# Mutating an antibody Fv against XisI

The target is the XisI protein from Oscillatoriales.

Target sequence: MERINYSQLIQKIITEHSVNDGKNNTEIQLIFDTKRHHYQVLNIGWKEQKRIYGVIIHVDLRDNKIWIQRDGTEIGIANQLITAGVPKKRYCLRISCPL

Starting Fv, heavy (H:) and light (L:) chains, each numbered sequentially: VH: EVQLVESGGGLVQPGGSLRLSCAASGFTSGESWTHWVRQAPGKGLEWVARIDLENGDDNYADSVKGRFTISADTSKNTAYLQMNSLRAEDTAVYYCARVDPSDDETRKQYWGQGTLVTVSS VL: DIQMTQSPSSLSASVGDRVTITCRASQDIKGFLAWYQQKPGKAPKLLIYSAKLLLSGVPSRFSGSGSGTDFTLTISSLQPEDFATYYCQQLGRTPKTFGQGTKVEIK

Co-folded model of the target and the binder:
Amino acid sequence: MERINYSQLIQKIITEHSVNDGKNNTEIQLIFDTKRHHYQVLNIGWKEQKRIYGVIIHVDLRDNKIWIQRDGTEIGIANQLITAGVPKKRYCLRISCPL
Amino acid sequence: EVQLVESGGGLVQPGGSLRLSCAASGFTSGESWTHWVRQAPGKGLEWVARIDLENGDDNYADSVKGRFTISADTSKNTAYLQMNSLRAEDTAVYYCARVDPSDDETRKQYWGQGTLVTVSS
Amino acid sequence: DIQMTQSPSSLSASVGDRVTITCRASQDIKGFLAWYQQKPGKAPKLLIYSAKLLLSGVPSRFSGSGSGTDFTLTISSLQPEDFATYYCQQLGRTPKTFGQGTKVEIK
Repeated sequence: MERINYSQLIQKIITEHSVNDGKNNTEIQLIFDTKRHHYQVLNIGWKEQKRIYGVIIHVDLRDNKIWIQRDGTEIGIANQLITAGVPKKRYCLRISCPL
Repeated sequence: EVQLVESGGGLVQPGGSLRLSCAASGFTSGESWTHWVRQAPGKGLEWVARIDLENGDDNYADSVKGRFTISADTSKNTAYLQMNSLRAEDTAVYYCARVDPSDDETRKQYWGQGTLVTVSS
Repeated sequence: DIQMTQSPSSLSASVGDRVTITCRASQDIKGFLAWYQQKPGKAPKLLIYSAKLLLSGVPSRFSGSGSGTDFTLTISSLQPEDFATYYCQQLGRTPKTFGQGTKVEIK
């Protein structure tokens, strides 16, 4: 199949948002379940006395469709999918795509 | 209708402190960022700070790091910029901007009207 | 930090002219660039997102191109309401730096 490999594309895209340059006392964790197709980026740590813990990105691949469960990026995961040539019918955002 | 309103600007002496507020109305999404952007009189735009409203992750420009703190109170739909150790070069109009998820393929951006901060002896 | 250099710093043009503004990043920012329009006394207005994506409600005479380090904003036929200052902003890394701006003035 000459189709886009959505699992590889998702991993590439969300890795681009997970760069930790070492300037904060926080850690970016990439959680990739490539068998069940759950892909997350977490930011965990401390900034001074403030606990930082949260999911930045959560994407599922299910039923040949990309489910954007959490998109904490300024650019937008959907916009990156469009640029990569993913048809609109093959993805949905949490605000437009109930489970 | 979505609106952002900045407040808290004014005249302050060098070394002083000021707290800016960015009150939001009409927002329902937690997947967003609030930014502070400033513009010195007659100058260009300078990004200052941002905060992820869902998880509290924050980032700062080098020119303000250690002096400014961005925060949010989601129960009040309000973001804050605490400015300490102010310098003359911090004189600017301060805008807040919010970047939210969109129903279409682009993210929506909202800007307030700006609030003037003057740091002068 | 990523430096954003706009060119030219200002230009004079007439209604109907084709206007091209460039923005160069000091490092690869992929397509993570936005273009803004600002009129005096007003907040900036987002025109183009992700280098090429035109926002809804922005006239089709505006277009963006480029990736990596070199980006261009084009106005195909300048209108009276387009006289403003234009800024690029990179969104690839913090700090989210702006270019110094390009003022477009009536000739």

All structures and binding effects described here are computed predictions, and none has been measured.

## The heavy chain around target residues 70 to 76

Round 1 combines H:E31D + H:D103Y + H:T106H, and predicted binding stays about the same. In CDR-H1, H:E31 lies against R70 and R94 and forms a salt bridge with R94 (residues without a prefix are the target's). The shorter aspartate pairs with R70 instead and hydrogen-bonds to the D71 backbone, so one charge pair replaces another. The CDR-H3 positions 103 and 106 only graze the target, before and after. The starting design remains the current lead.

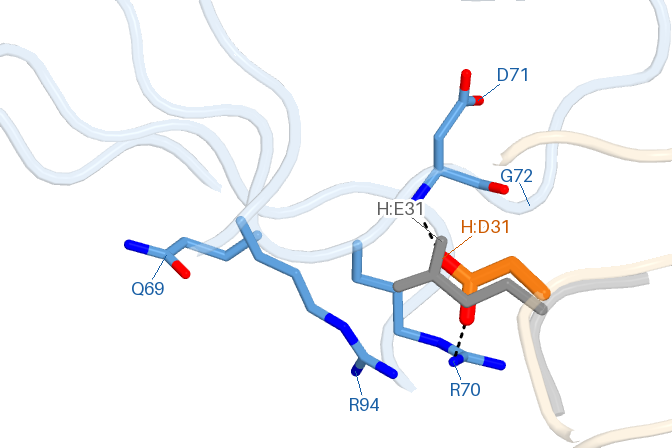
H:E31D near R70, D71 and R94, with the old side chain in gray, the new one in orange and target residues in blue. Throughout, dashed lines are the polar contacts of just the one model drawn; the text follows the consensus of the predictions, so the two can differ.

Round 2 tries H:E31R alone, which is predicted to strengthen binding. That is surprising, since the arginine gives up the R94 salt bridge and, while resting against G72, puts a positive charge near R70. The whole pose shifts, however. H:W33 loses its hydrogen bond to the G72 backbone but gains contact with T73, H:H35 now hydrogen-bonds to E74, and H:D52 lets go of R70. The benefit may come from this reseating, because the arginine's own contacts do not explain it. This becomes the current lead.

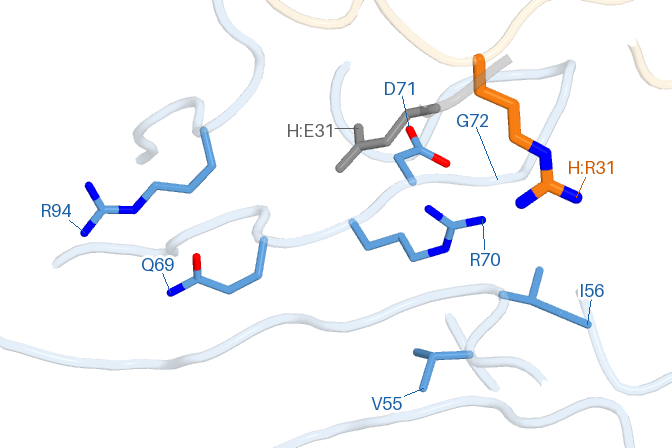
H:E31R with R70, G72 and R94 of the target.

In round 3, H:R107G weakens the modelled interaction. This CDR-H3 arginine forms a salt bridge with D71, hydrogen-bonds to the backbone of D71, T73 and E74, and lies against E74 and G76. Its guanidinium group suits a stretch that offers both a carboxylate and exposed carbonyls. Glycine keeps only a faint touch on N79, and a new contact between L:Y49 and N79 evidently does not compensate. The arginine stays.

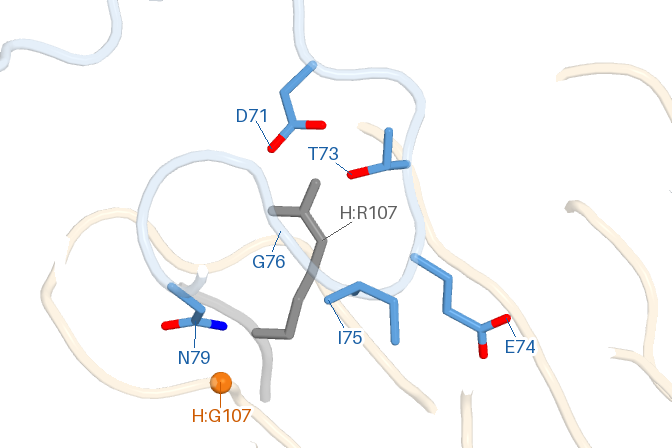
H:R107G beside the target's D71 to G76 stretch and N79.

With H:W33T + L:K30N + L:L53H in round 4, predicted binding gets much weaker, and the Fv no longer has a reliable placement on the target. In the current lead, H:W33 covers G72, T73 and E74, L:K30 leans on E16, and L:L53 on N79. Losing the broad indole is a plausible cause, as threonine could hardly cover that much loop, but the three mutations cannot be separated. None is kept.

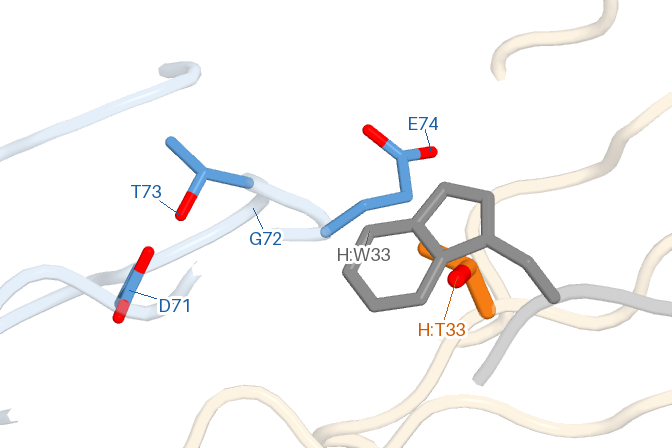
H:W33T next to target residues G72, T73 and E74.

Round 5, H:T28S + H:R31N + L:R93K, leaves modelled binding essentially unchanged. Heavy position 28 has no lasting contact either way, and the lysine loses the light touch that L:R93 has on V19. H:N31 gives up the G72 contact and only brushes R70, though it also removes the like charge there. With the caveat that other mutations came along, this suggests that round 2 owed more to losing the acid than to gaining a positive charge. The current lead keeps H:R31.

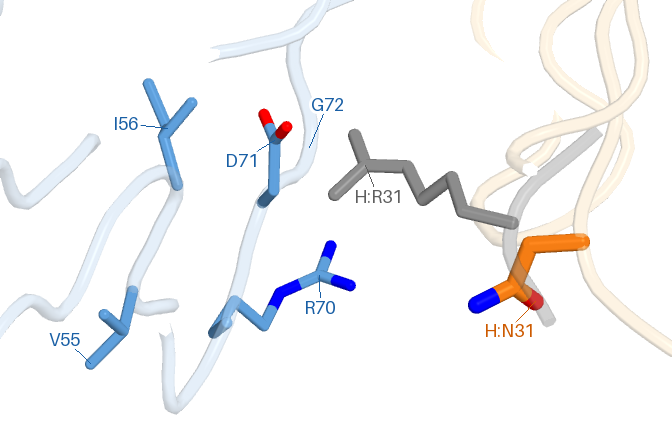
H:R31N near the target's R70 and G72.

## CDR-H3 and the light-chain loops

Round 6 brings H:P101E + L:K30F + L:T94Y, and the modelled interaction gets stronger. H:P101 makes no consistent contact, whereas the glutamate reaches R94, the arginine left unpaired in round 2. In CDR-L1, L:F30 rests against E16 as the lysine did, now with a flat hydrophobic face. In CDR-L3, L:T94 only skims D21, while the longer tyrosine hydrogen-bonds to E74, and H:R50 loses its salt bridge to E74 in this model. Any of the three could contribute, and all pass into the current lead.

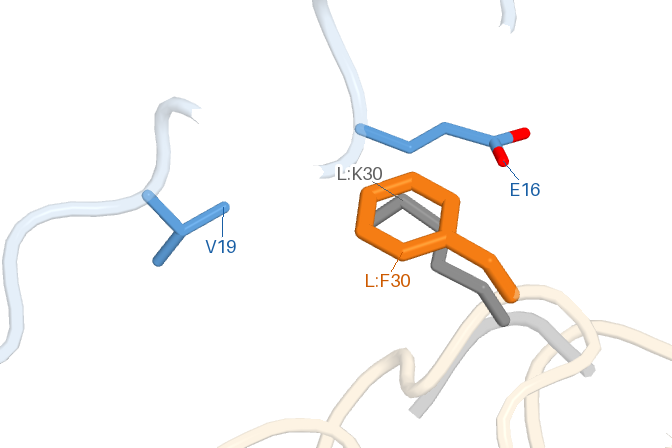
L:K30F alongside target residues E16 and V19.

H:E105G, alone in round 7, is also predicted to strengthen binding. The glutamate lies against Y91, while the glycine merely grazes A78, N79 and L93. Its neighbors in CDR-H3 gain backbone hydrogen bonds, H:D104 to Y91 and H:R107 to N79, although H:R107 releases E74. Removing a charged side chain from this largely nonpolar spot, and adding backbone freedom, probably lets the loop settle more closely. The glycine joins the current lead.

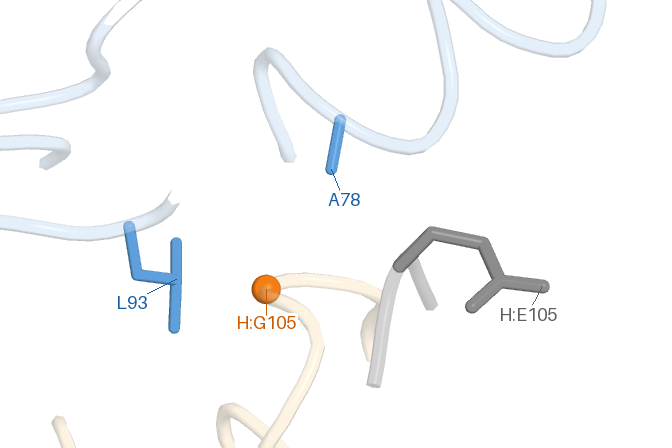
H:E105G near A78 and L93, with the old binder laid onto the new pose.

## The charge pairs at K47 and E74

Round 8 tests H:D58T + H:V99I + L:K96Y, with no appreciable change in predicted binding. In CDR-H2, H:D58 holds K47 through a salt bridge and a backbone hydrogen bond, and the threonine hardly reaches it. The tyrosine likewise gives up the salt bridge from L:K96 to E74, and heavy position 99 only skirts E74 with either side chain. Several N79 contacts also disappear, and H:E101 comes near the like charge of D71. The contacts do not explain why so much loss is tolerated. The current lead stands.

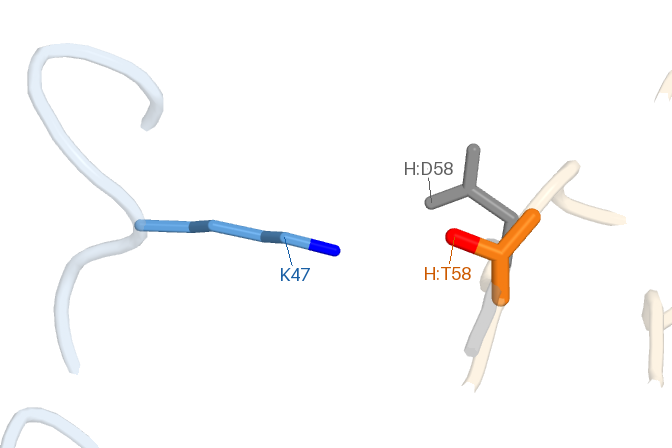
H:D58T beside K47 of the target.

Modelled binding again holds steady in round 9, with H:S32A + H:D58T + L:K96Y. Heavy position 32 stays clear of the target as serine or alanine. The same salt bridges to K47 and E74 go, and H:E101 again approaches D71. Those pairs look dispensable, perhaps because H:D57 can also serve K47 and E74 has other partners. Nothing is carried forward.

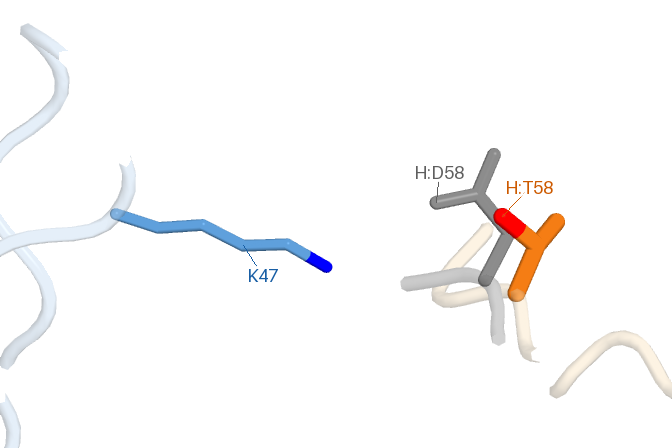
H:D58T and the target's K47 in round 9.

For H:D58T + H:Q109Y + L:K96Y in round 10, the prediction is binding of about the same strength. H:T58 has no stable contact, and L:Y96 once more just brushes E74. H:Q109 sits away from the target, and the tyrosine reaches only the fringes of E74, I75 and N79, while H:R107 loses hydrogen bonds to D71 and N79. The extra ring seems to find no snug place, and the current lead is unchanged.

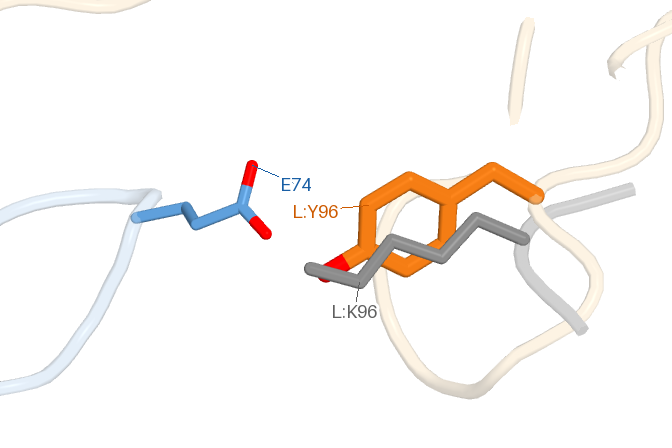
L:K96Y next to the target's E74.

Round 11, H:R50G + H:D104Y + L:K96R, neither strengthens nor weakens the modelled interaction noticeably. H:R50 is paired with E74 again in the current lead, and glycine removes that salt bridge, but L:R96 preserves the one the lysine made. H:Y104 loses the aspartate's salt bridge to K88 yet keeps the backbone hydrogen bond to Y91, which needs no particular side chain. Again some charge pairs appear expendable, although offsetting effects are possible. The mutations are not adopted.

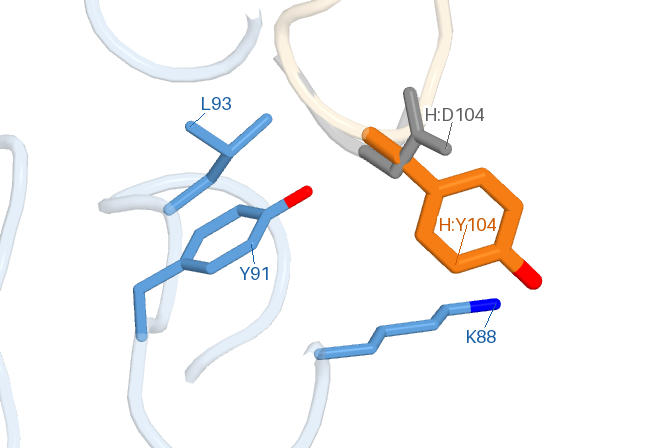
H:D104Y with target residues K88, Y91 and L93.

Round 12 isolates H:D58T, and predicted binding is much as before. Both the salt bridge and the backbone hydrogen bond to K47 vanish, with nothing gained elsewhere. This is direct evidence that the pair adds little in the model, as often happens when water competes for surface charges. The current lead retains the aspartate.

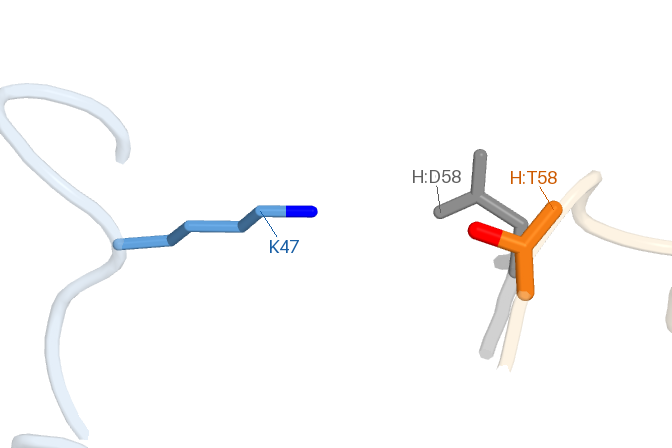
H:D58T as a single mutation, shown with the target's K47.

## The 70s loop and the patch from E16 to D21

In round 13, H:R107Y + L:F30K + L:Y94T is predicted to weaken binding greatly. H:Y107 still hydrogen-bonds to D71 and N79 and spreads across D71, E74, I75 and G76, but it lacks the D71 salt bridge and the bond to the T73 backbone. The other two mutations undo part of round 6. L:F30 by now touches both E16 and V19, whereas lysine reaches only E16, and L:T94 cannot keep the hydrogen bond to E74. The result fits rounds 3 and 6 without showing which loss matters most, and the set is dropped.

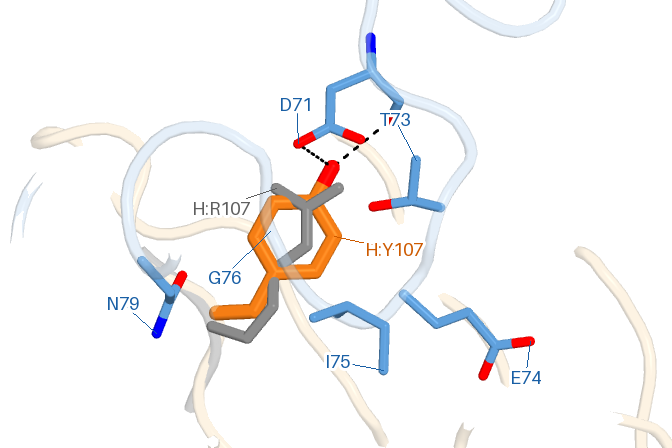
H:R107Y against the target's D71 to G76 stretch and N79.

The modelled interaction gets weaker in round 14, with H:T106S + L:F30W + L:R93Y. L:W30 meets E16 and V19 just as the phenylalanine does, and L:Y93 takes over the arginine's contact with V19, so the new rings find no new partners. Serine, lacking the methyl group of H:T106, has only a slight hold on N79. The backbone hydrogen bonds gained in round 7 are lost, as is the bond from H:R107 to the D71 backbone. A less well seated CDR-H3 may be responsible, though similar H:R107 losses were tolerated earlier. The current lead is kept.

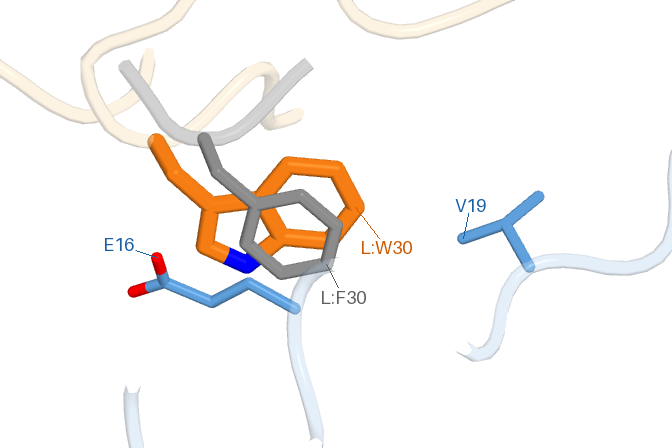
L:F30W beside E16 and V19 of the target.

Round 15 makes the single mutation L:R93M, which leaves predicted binding roughly level. The methionine lies against D21 instead of V19, while H:R107 trades its hydrogen bond to N79 for one to the E74 backbone and L:Y49 leaves N79. Light position 93 apparently does not need its charge, and the methionine is not taken forward.

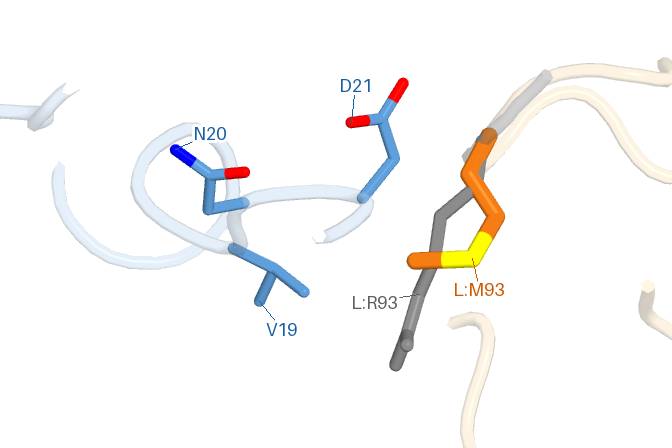
L:R93M near target residues V19, N20 and D21.

## The complete interface

The best design overall is the one from round 7, carrying H:E31R + H:P101E + H:E105G + L:K30F + L:T94Y. It is predicted to bind much more strongly than the start, with a confidently modelled interface.

Final sequences: VH: EVQLVESGGGLVQPGGSLRLSCAASGFTSGRSWTHWVRQAPGKGLEWVARIDLENGDDNYADSVKGRFTISADTSKNTAYLQMNSLRAEDTAVYYCARVDESDDGTRKQYWGQGTLVTVSS VL: DIQMTQSPSSLSASVGDRVTITCRASQDIFGFLAWYQQKPGKAPKLLIYSAKLLLSGVPSRFSGSGSGTDFTLTISSLQPEDFATYYCQQLGRYPKTFGQGTKVEIK

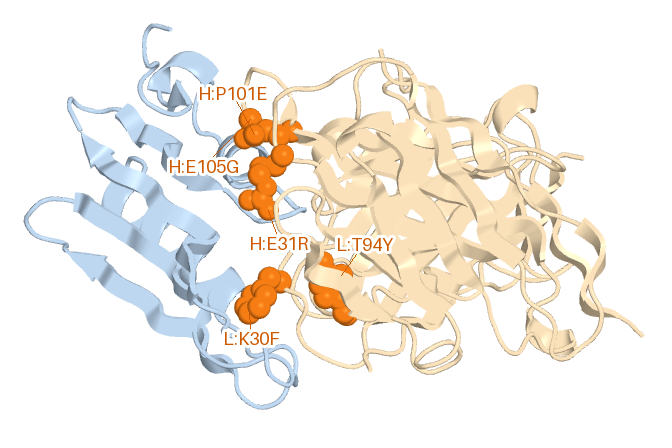
The final complex, with the target in pale blue, the binder in pale orange and the side chains that differ from the start as orange spheres.

The predictions favor a binder centered on target residues 70 to 76. The clearest requirement is arginine at H:107, pairing with D71 and the nearby backbone. H:W33 covers G72 to E74 and is best preserved, although it was never changed alone. E74 is surrounded by hydrogen-bond donors and positive charges from H:H35, H:R50, L:Y94 and L:K96, while L:F32, L:Y49 and L:L91 enclose I75 with nonpolar surface.

Around that center, the models prefer glycine to glutamate at H:105, and a non-acidic residue at H:31 despite the nearby arginines. They also favor, as a set, an acid at H:101 facing R94, phenylalanine at L:30 over E16 and V19, and tyrosine at L:94 reaching E74. The predictions argue against stripping the side chain from H:107, and give no support for larger rings near V19. They also give little reason to chase every salt bridge: the one from H:D58 to K47 can go at no evident cost in modelled binding.